Interviewer: The target is the FlgN protein from Pseudobutyrivibrio: MENMDYVVMLRESLEKKVDILEVLLIRNKEQAAILQDPNTSPDDLEKNMNMKAELIDRIVMLDDGFEQLFNRVKAILDEDRDSYADEIRLMQDLIRRITELTADVEATEYKNKEYAKTRFSNIKKDLREVKKSGDVVSSYYKNMMANNKVDEPAFWDKKK

The starting minibinder is: MTLEEKYERIRRDKKEVKLLSKFYKDFAKFMFRRIERRVKNAKSPSELIIIRFFLFDLLMDEAFEGMIELSEELEEQSEEMKKKLKKKKK

Co-folded model of the target and the binder:
């Protein structure tokens, strides 16, 4: 492989990472909305989580071997900066963008973790409410039917 | 509530707790990769101390342990309601 081939490989890897991080940030903002909306279904959350998992797997694959490639390219550029001046500027911009996007993704991940904790707390409350609720209608009606068929169905507590 | 309404709420709660547990595992894995990079680049003992506290909080988060306990209880309640519904069939 020629030196320019290594430089192009690094640039393309950085470009792909920017694209993936931009989509991941969008999925994190969607996730925040899902977690804060009590009317969303578990299916909505699951679909979002699956899309995020795919994006993260792609980032992990791109990061595999990145340090070796980066160090190789850095050595090439240190020996001949003038021949690669445009590529250096472009890659510096890409790295700056990746740093910014990564910070934004981390911030939204942390916020979404807090939203998820609130959602979990609400499920705890729901279980307590379910356990406190009695089986009012069925038990009362069965006792009336078992004792005698003539009793009219009592109008049980009818509110839901 | 009716027994059927209780069963459906418990089923939904079970699915949601399972998804939240997976969410937390995914969050932890993502942040762990960031921790590894910060450890590699740490320049001072105080940076390492901060990283160690974050890692400990992540691994020992009471919400995660509570999710496991709640998932087990929801499973038990679901089976209990399912048995009661079989007795009421027809």
């Amino acid at each position: 492989m020629e030196n320019m081939d290594y430089v192009v490989m690094l640039r393309e890897s950085l470009e792909k990472k920017v694209d993936i991080l931009e989509v991941l940030l969008i999925r994190n903002k969607e996730q925040a909305a899902i977690l804060q909306d009590p009317n969303t279904s578990p299916d909505d959350l699951e679909k979002n989580m699956n899309m995020k998992a795919e994006l993260i797997d792609r980032i992990v694959m791109l990061d595999d071997g990145f340090e070796q490639l980066f160090n190789r390219v850095k050595a090439i550029l240190d020996e001949d900066r003038d021949s690669y001046a445009d590529e250096i500027r472009l890659m510096q911009d890409l790295i700056r963008r990746i740093t910014e996007l990564t910070a934004d993704v981390e911030a939204t991940e942390y916020k979404n973790k807090e939203y998820a904790k609130t959602r979990f707390s609400n499920i705890k409350k729901d279980l307590r409410e379910v356990k406190k609720s009695g089986d009012v209608v069925s038990s009362y009606y069965k006792n009336m039917m078992a004792n005698n068929k003539v009793d009219e169905p009592a109008f049980w507590d009818k509110k839901k | 509530m009716t027994l059927e309404e209780k069963y459906e709420r418990i089923r939904r709660d079970k699915k949601e707790v399972k998804l939240l547990s997976k969410f937390y595992k995914d969050f932890a894995k993502f942040m762990f990769r960031r921790i590894e990079r910060r450890v590699k680049n740490a320049k001072s003992p105080s940076e390492l101390i901060i990283i160690r506290f974050f890692l400990f909080d992540l691994l020992m988060d009471e919400a995660f342990e509570g999710m496991i306990e709640l998932s087990e209880e929801l499973e038990e309640q679901s089976e209990e309601m399912k048995k009661k519904l079989k007795k009421k069939k027809k």

Designer: All structures and outcomes here are computed, with none measured by experiment.

Interviewer: The first trial changes binder K to L at position 6, D to W at 61 and L to F at 74. K6 touches target V130 and S133, D61 grazes K117, and L74 meets L127. Is predicted binding up, down or flat?

Designer: Far down, with no reliable pose. Losing K6's hydrogen bond to the target's S133 backbone may contribute. The starting design remains the parent.

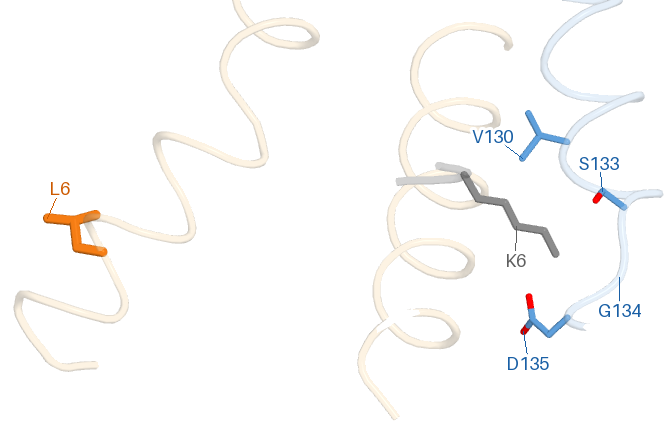
K to L at binder position 6, overlaid on the parent's pose near target V130 and S133, with old side chains gray, new ones orange and target residues blue. These views use one predicted model apiece and draw its polar contacts as dashes; some don't hold up in repeat predictions, and the text doesn't count them.

Interviewer: Next come L to P at position 20, K to M at 22 and F to M at 23. L20 contacts target A116, R119 and F120, K22 touches M49, and F23 sits among Q31, M49, N112, K113 and A116. Is the modelled complex more or less stable?

Designer: Much less stable, without a dependable pose. Proline disrupts helices, making it a suspect, though the trial doesn't isolate it.

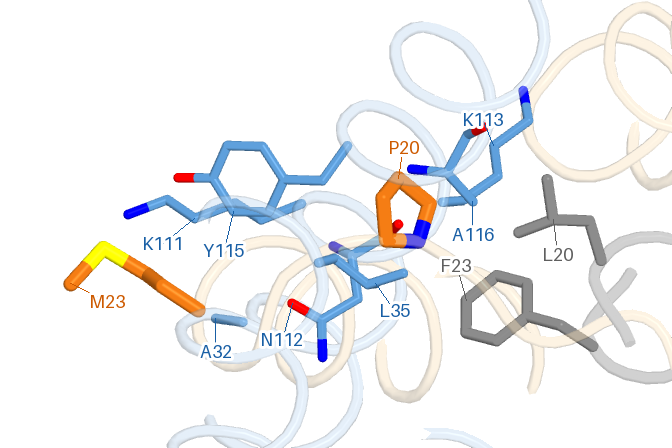
L to P at 20 and F to M at 23, overlaid near target N112, K113 and A116.

Interviewer: Take R to E at position 9, E to D at 16, L to Y at 19 and F to L at 27. R9 pairs with target D126 and E129, and E16 with R119. L19 touches P42 and E46, and F27 lies against E109, Y110 and K113. Is the prediction better, worse or a tie?

Designer: Far worse, again with no trustworthy pose. The target's acidic residues could repel E9.

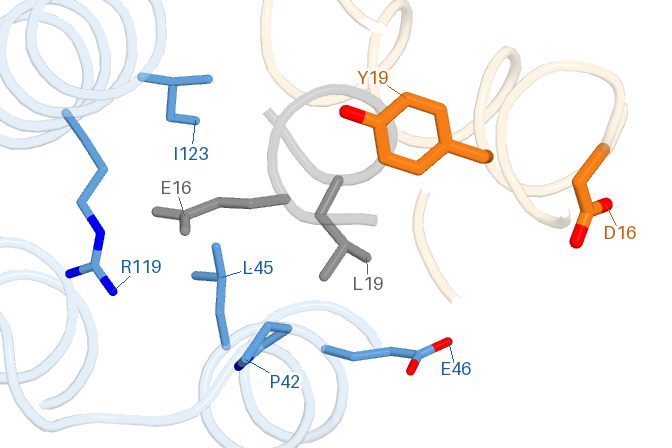
L to Y at 19 and E to D at 16, overlaid near target P42 and R119.

Interviewer: Now L to H at position 3, R to S at 9, L to M at 20 and L to I at 70. L3 has no steady contact, R9 and L20 sit as before, and L70 touches target F120, I123 and K124. Which way does predicted binding move?

Designer: Sharply down, and the placement is uncertain. Serine cannot replace R9's salt bridges, though altered packing could also matter.

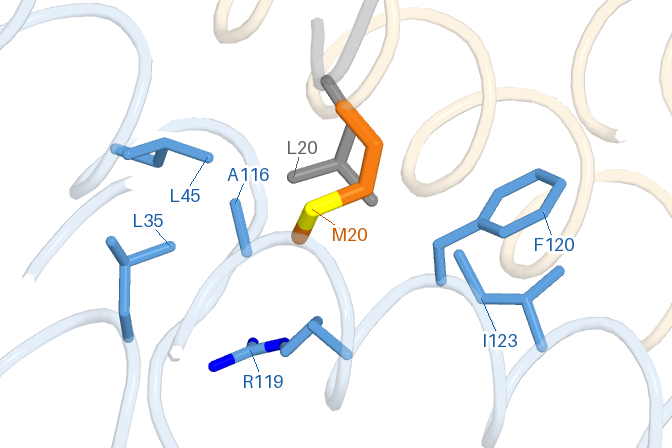
L to M at 20, overlaid near target A116, R119 and F120.

Interviewer: What does F to Y at position 27, beside target E109, Y110 and K113, do to computed stability?

Designer: It rises, giving a new parent. Y27 keeps the same neighbours, while binder R37 gains a salt bridge to target D63 and binder F53 reaches Y110. A hydroxyl on the ring may suit these polar surroundings.

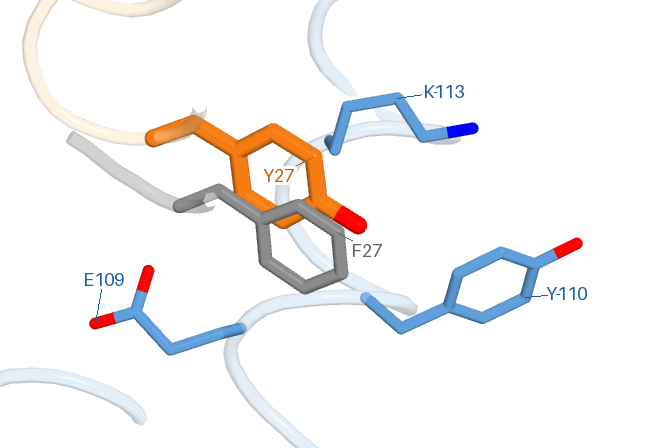
F to Y at 27, with target E109, Y110 and K113.

Interviewer: Rate the prediction for E to L at position 16, Y to S at 24 and L to H at 70. E16 touches target R119 and I123, Y24 meets K113, and L70 meets F120.

Designer: Worse, and the pose shifts. L16 trades the salt bridge for contact with target P42, S24 loses contact, and H70 stays on F120. Losing the ring at 24 or adding polarity at 70 may be responsible.

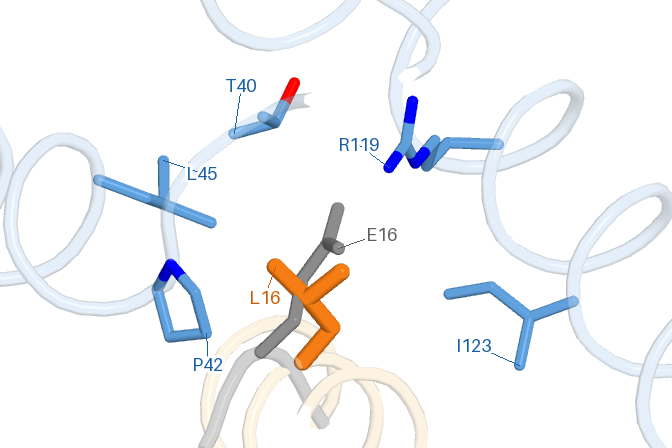
E to L at 16, with target P42, R119 and I123.

Interviewer: Try E to W at position 16, Y to W at 24 and F to Y at 53. The old residues touch target R119 and I123, K113, and Y110, respectively. Is predicted binding up, down or flat?

Designer: Flat, so the parent stays. W16 spreads onto target S41, P42 and L45, and W24 adds K117, but Y53 loses Y110. Gains and losses may cancel.

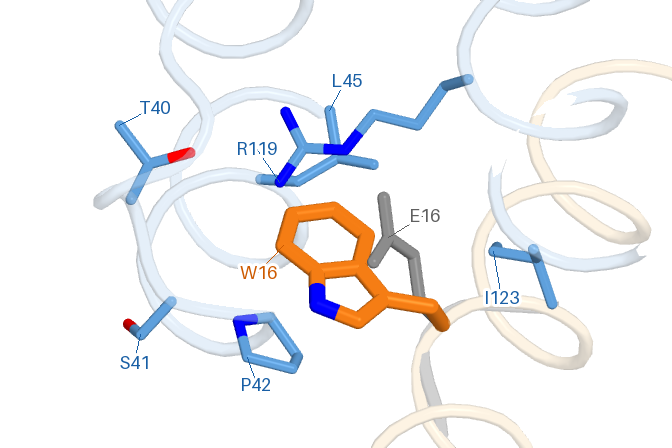
E to W at 16, with target P42, L45 and R119.

Interviewer: Does E to I at position 16 alone, removing the pairing with target R119, change modelled stability?

Designer: It stays about equal, and the parent is kept. I16 rests against target P42, R119 and I123, so nonpolar contact apparently compensates for the salt bridge.

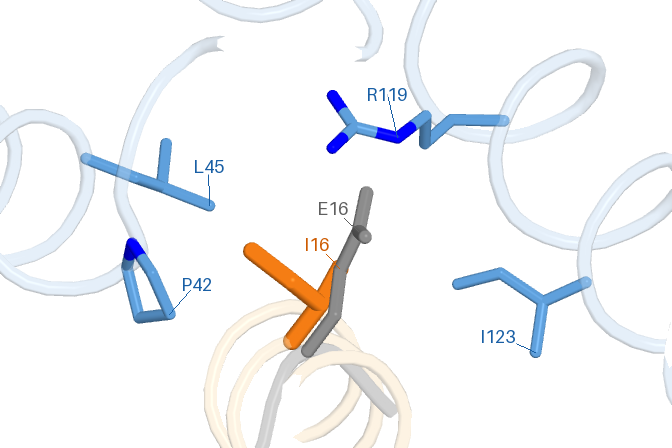
E to I at 16, with target P42, R119 and I123.

Interviewer: Consider R to K at position 9, R to K at 12, V to L at 17 and E to D at 73. R9 pairs with target D126 and E129, R12 bonds to T40's backbone, V17 touches I123, and E73 meets L127 and K131. What is the predicted verdict?

Designer: Far worse, with a shifted pose. L17 adds target F120, but K9 keeps only D126, K12 loses the hydrogen bond and D73 loses contact. Preserving charge seems insufficient when reach and shape change.

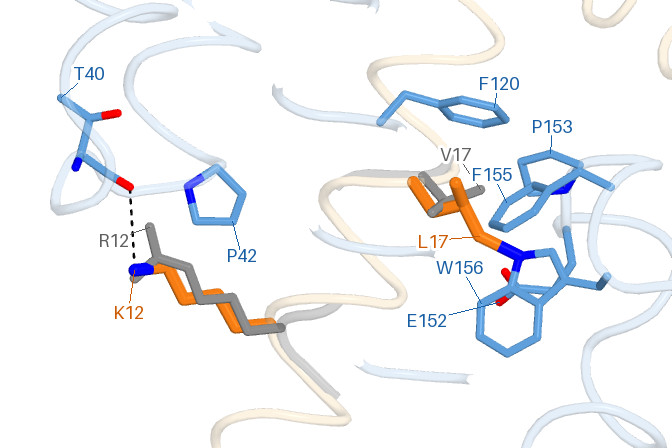
V to L at 17 and R to K at 12, with target T40, P42 and F120.

Interviewer: Next are F to Y at position 23, R to E at 34 and F to E at 64. F23's neighbours now include target L35, R34 pairs with E106, and F64 has no steady contact. Where does predicted binding go?

Designer: Far down, and the binder shifts. Y23 bonds to the target's K113 backbone but loses L35, while E34 faces like-charged E106. Repulsion is plausible, though E64, still off the target, might disturb the binder's fold.

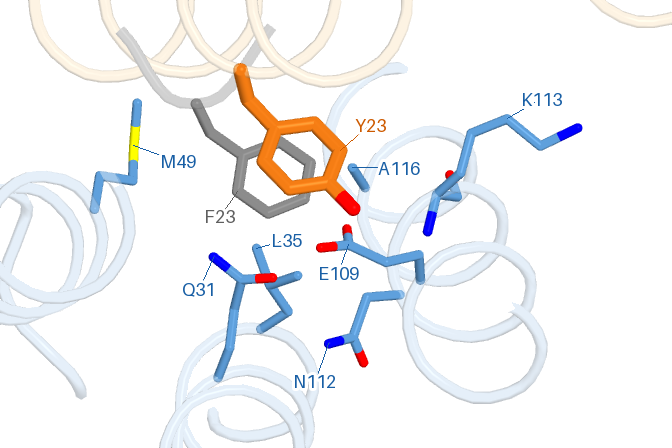
F to Y at 23, with target Q31, L35 and K113.

Interviewer: Suppose F to E at position 23, R to K at 38, E to F at 65 and E to T at 73. F23 and E73 sit as before, R38 pairs with target E106, and E65 lacks steady contact. Is the modelled complex more or less stable?

Designer: Less stable. E23 bonds with target Q31 and K52, but loses much of the ring's packing and approaches acidic E109. The other new residues make no steady contact, so lost salt bridges probably add to the cost.

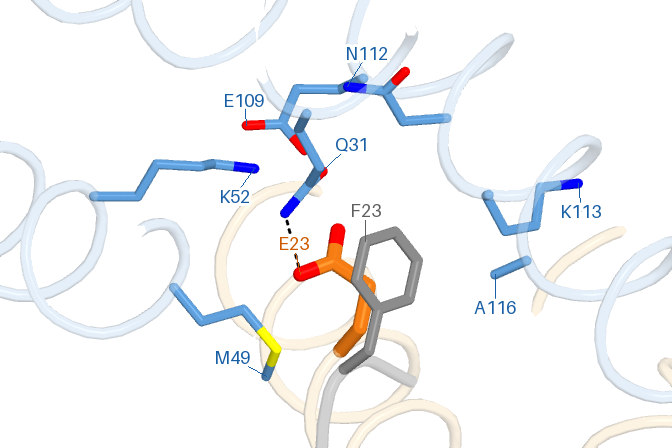
F to E at 23, with target Q31, K52 and E109.

Interviewer: Rate the prediction for E to K at position 16, K to M at 25, R to M at 33 and I to F at 68. E16 pairs with target R119, R33 meets V60 and D63, and the others lack steady contacts.

Designer: Far worse, with no reliable pose. Target R119 may repel K16, and M33 cannot form a salt bridge.

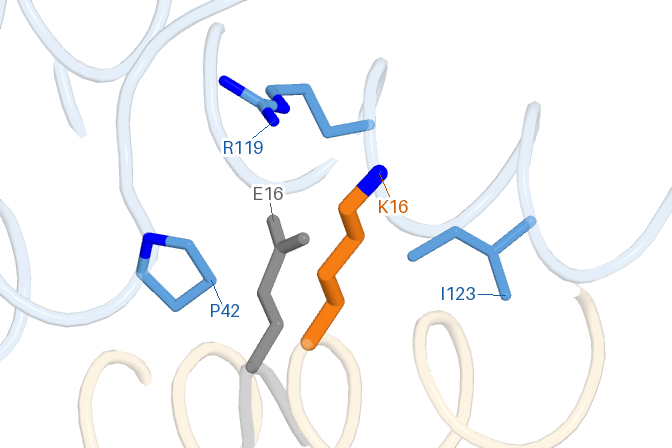
E to K at 16, overlaid near target P42, R119 and I123.

Interviewer: Now R to H at position 33, A to F at 63 and Q to Y at 77. R33 meets target V60 and D63, A63 grazes K117 and F120, and Q77 grazes L127 and V136. How does predicted binding respond?

Designer: It goes up, and this becomes the parent. H33 keeps target V60 and hydrogen-bonds to D63. F63 lies against A116, K117 and F120, and Y77 against V130 and K131. The rings probably fill loosely covered surface, though credit belongs to the set.

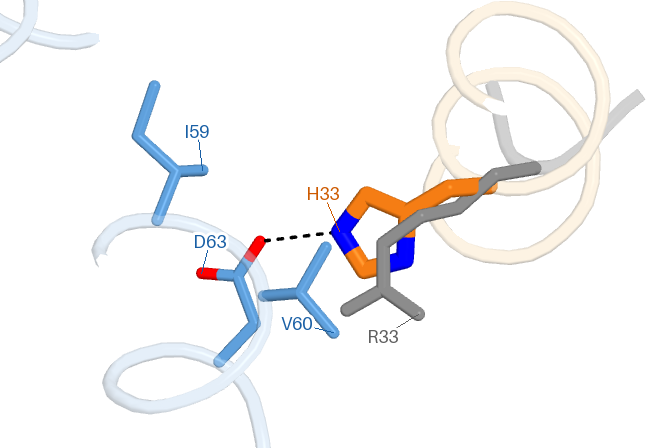
R to H at 33, with target V60 and D63.

Interviewer: Take D to N at position 26, R to I at 34, M to L at 67 and L to F at 70. D26 grazes target M49, R34 meets T102 and E106, and M67 and L70 share F120. What happens to computed stability?

Designer: It rises, and all these substitutions carry forward. N26 bonds to the target's M49 backbone and touches A53 and I56. L67 keeps F120, while F70 spans F120, I123, K124 and L127. I34 makes little contact, so improved packing may outweigh its lost salt bridge.

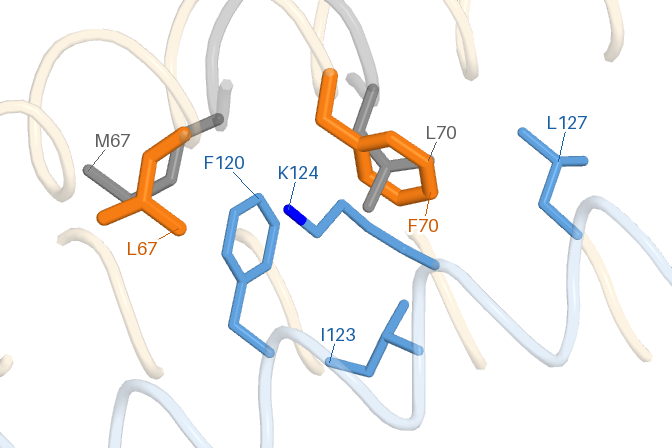
L to F at 70 and M to L at 67, with target F120, I123 and L127.

Interviewer: Y to E at position 24 replaces a ring that now only brushes target K113. Is the prediction better, worse or a tie?

Designer: Far worse. The pose shifts, E24 grazes target K124, and binder M1 and K6 lose contacts with S133. Y24's slight contact doesn't explain this; perhaps the ring supports the binder's own packing.

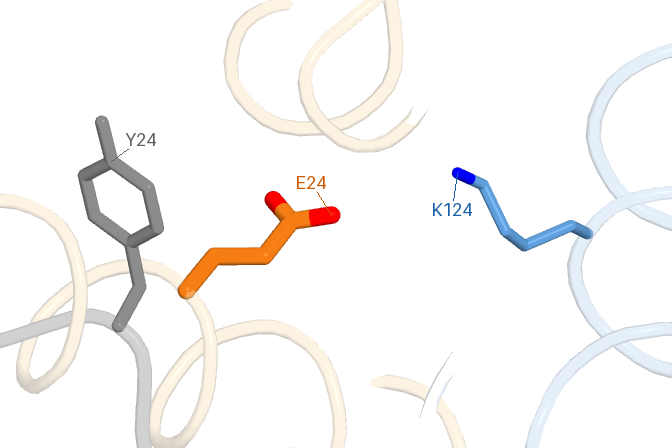
Y to E at 24 near target K124, with the parent overlaid on the new pose.

Interviewer: Try D to I at position 13, K to L at 25 and R to L at 37. D13 touches target I123 and like-charged D126, K25 has no steady contact, and R37 pairs with D63 and E67 near K17. Is predicted binding up, down or flat?

Designer: Flat, so the parent stands. I13 meets target D126 and L127, L25 stays clear, and L37 touches D63. Relieved repulsion may offset lost salt bridges.

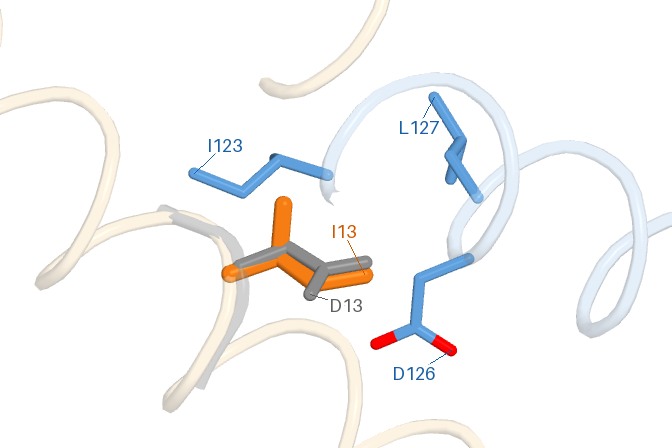
D to I at 13, with target I123, D126 and L127.

Interviewer: Consider I to V at position 10, H to N at 33 and R to L at 37. I10 touches target V130, H33 meets V60 and D63, and R37 pairs with D63 and E67. Is the modelled complex more or less stable?

Designer: About equally stable, leaving the parent in place. V10 makes only light contact, N33 preserves the hydrogen bond to target D63, and L37 touches D63. R37's salt bridges again look dispensable.

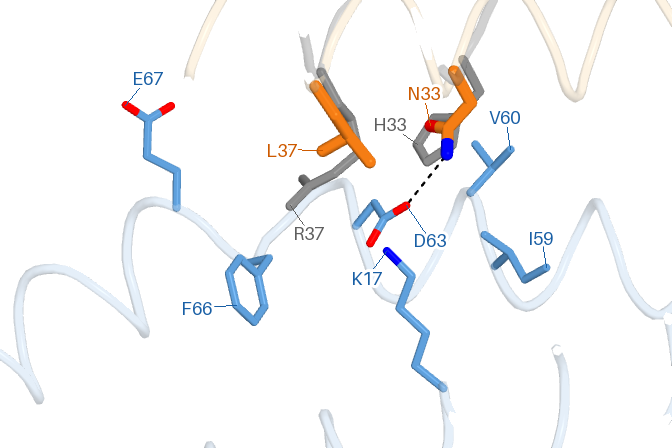
H to N at 33 and R to L at 37, with target V60, D63 and E67.

Interviewer: Which design comes out best overall?

Designer: The one carrying N26, Y27, H33, I34, F63, L67, F70 and Y77. It is predicted to bind far better than the start, with a confidently modelled interface: MTLEEKYERIRRDKKEVKLLSKFYKNYAKFMFHIIERRVKNAKSPSELIIIRFFLFDLLMDEFFEGLIEFSEELEEYSEEMKKKLKKKKK

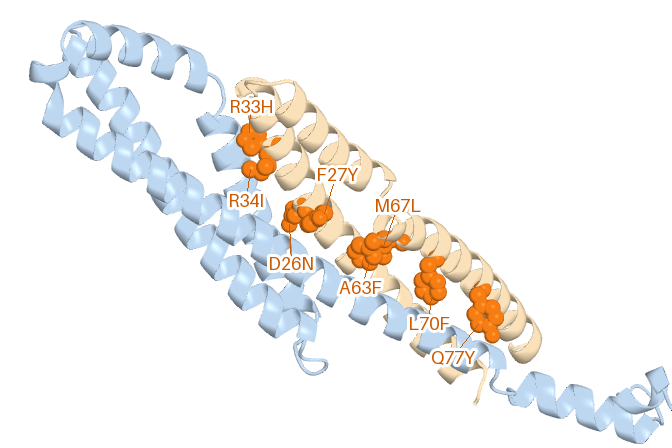
The final complex, with the target pale blue, the binder pale orange and substituted side chains as orange spheres.

Interviewer: What does this target want from a binder?

Designer: The predictions favor broad packing from the binder's first and third helices. Binder L20, F63, L67 and F70 surround target F120, F23 sits between Q31 and A116, and Y77 covers L127 and K131. Those positions appear to suit nonpolar or aromatic side chains. Tyrosine at 27 and an aromatic at 24 have the most direct support, from single substitutions.

Among polar contacts, the predictions favor hydrogen-bond donors at binder positions 26 and 33, arginine at 9 facing target D126 and E129, and glutamate at 73 reaching K131. Positions 16 and 37 tolerate nonpolar replacements.

They disfavor acid at binder position 24. Less certainly, since these come in groups, they disfavor proline at 20, replacing F23, shortening E73, and charge reversals at 9, 16 or 34.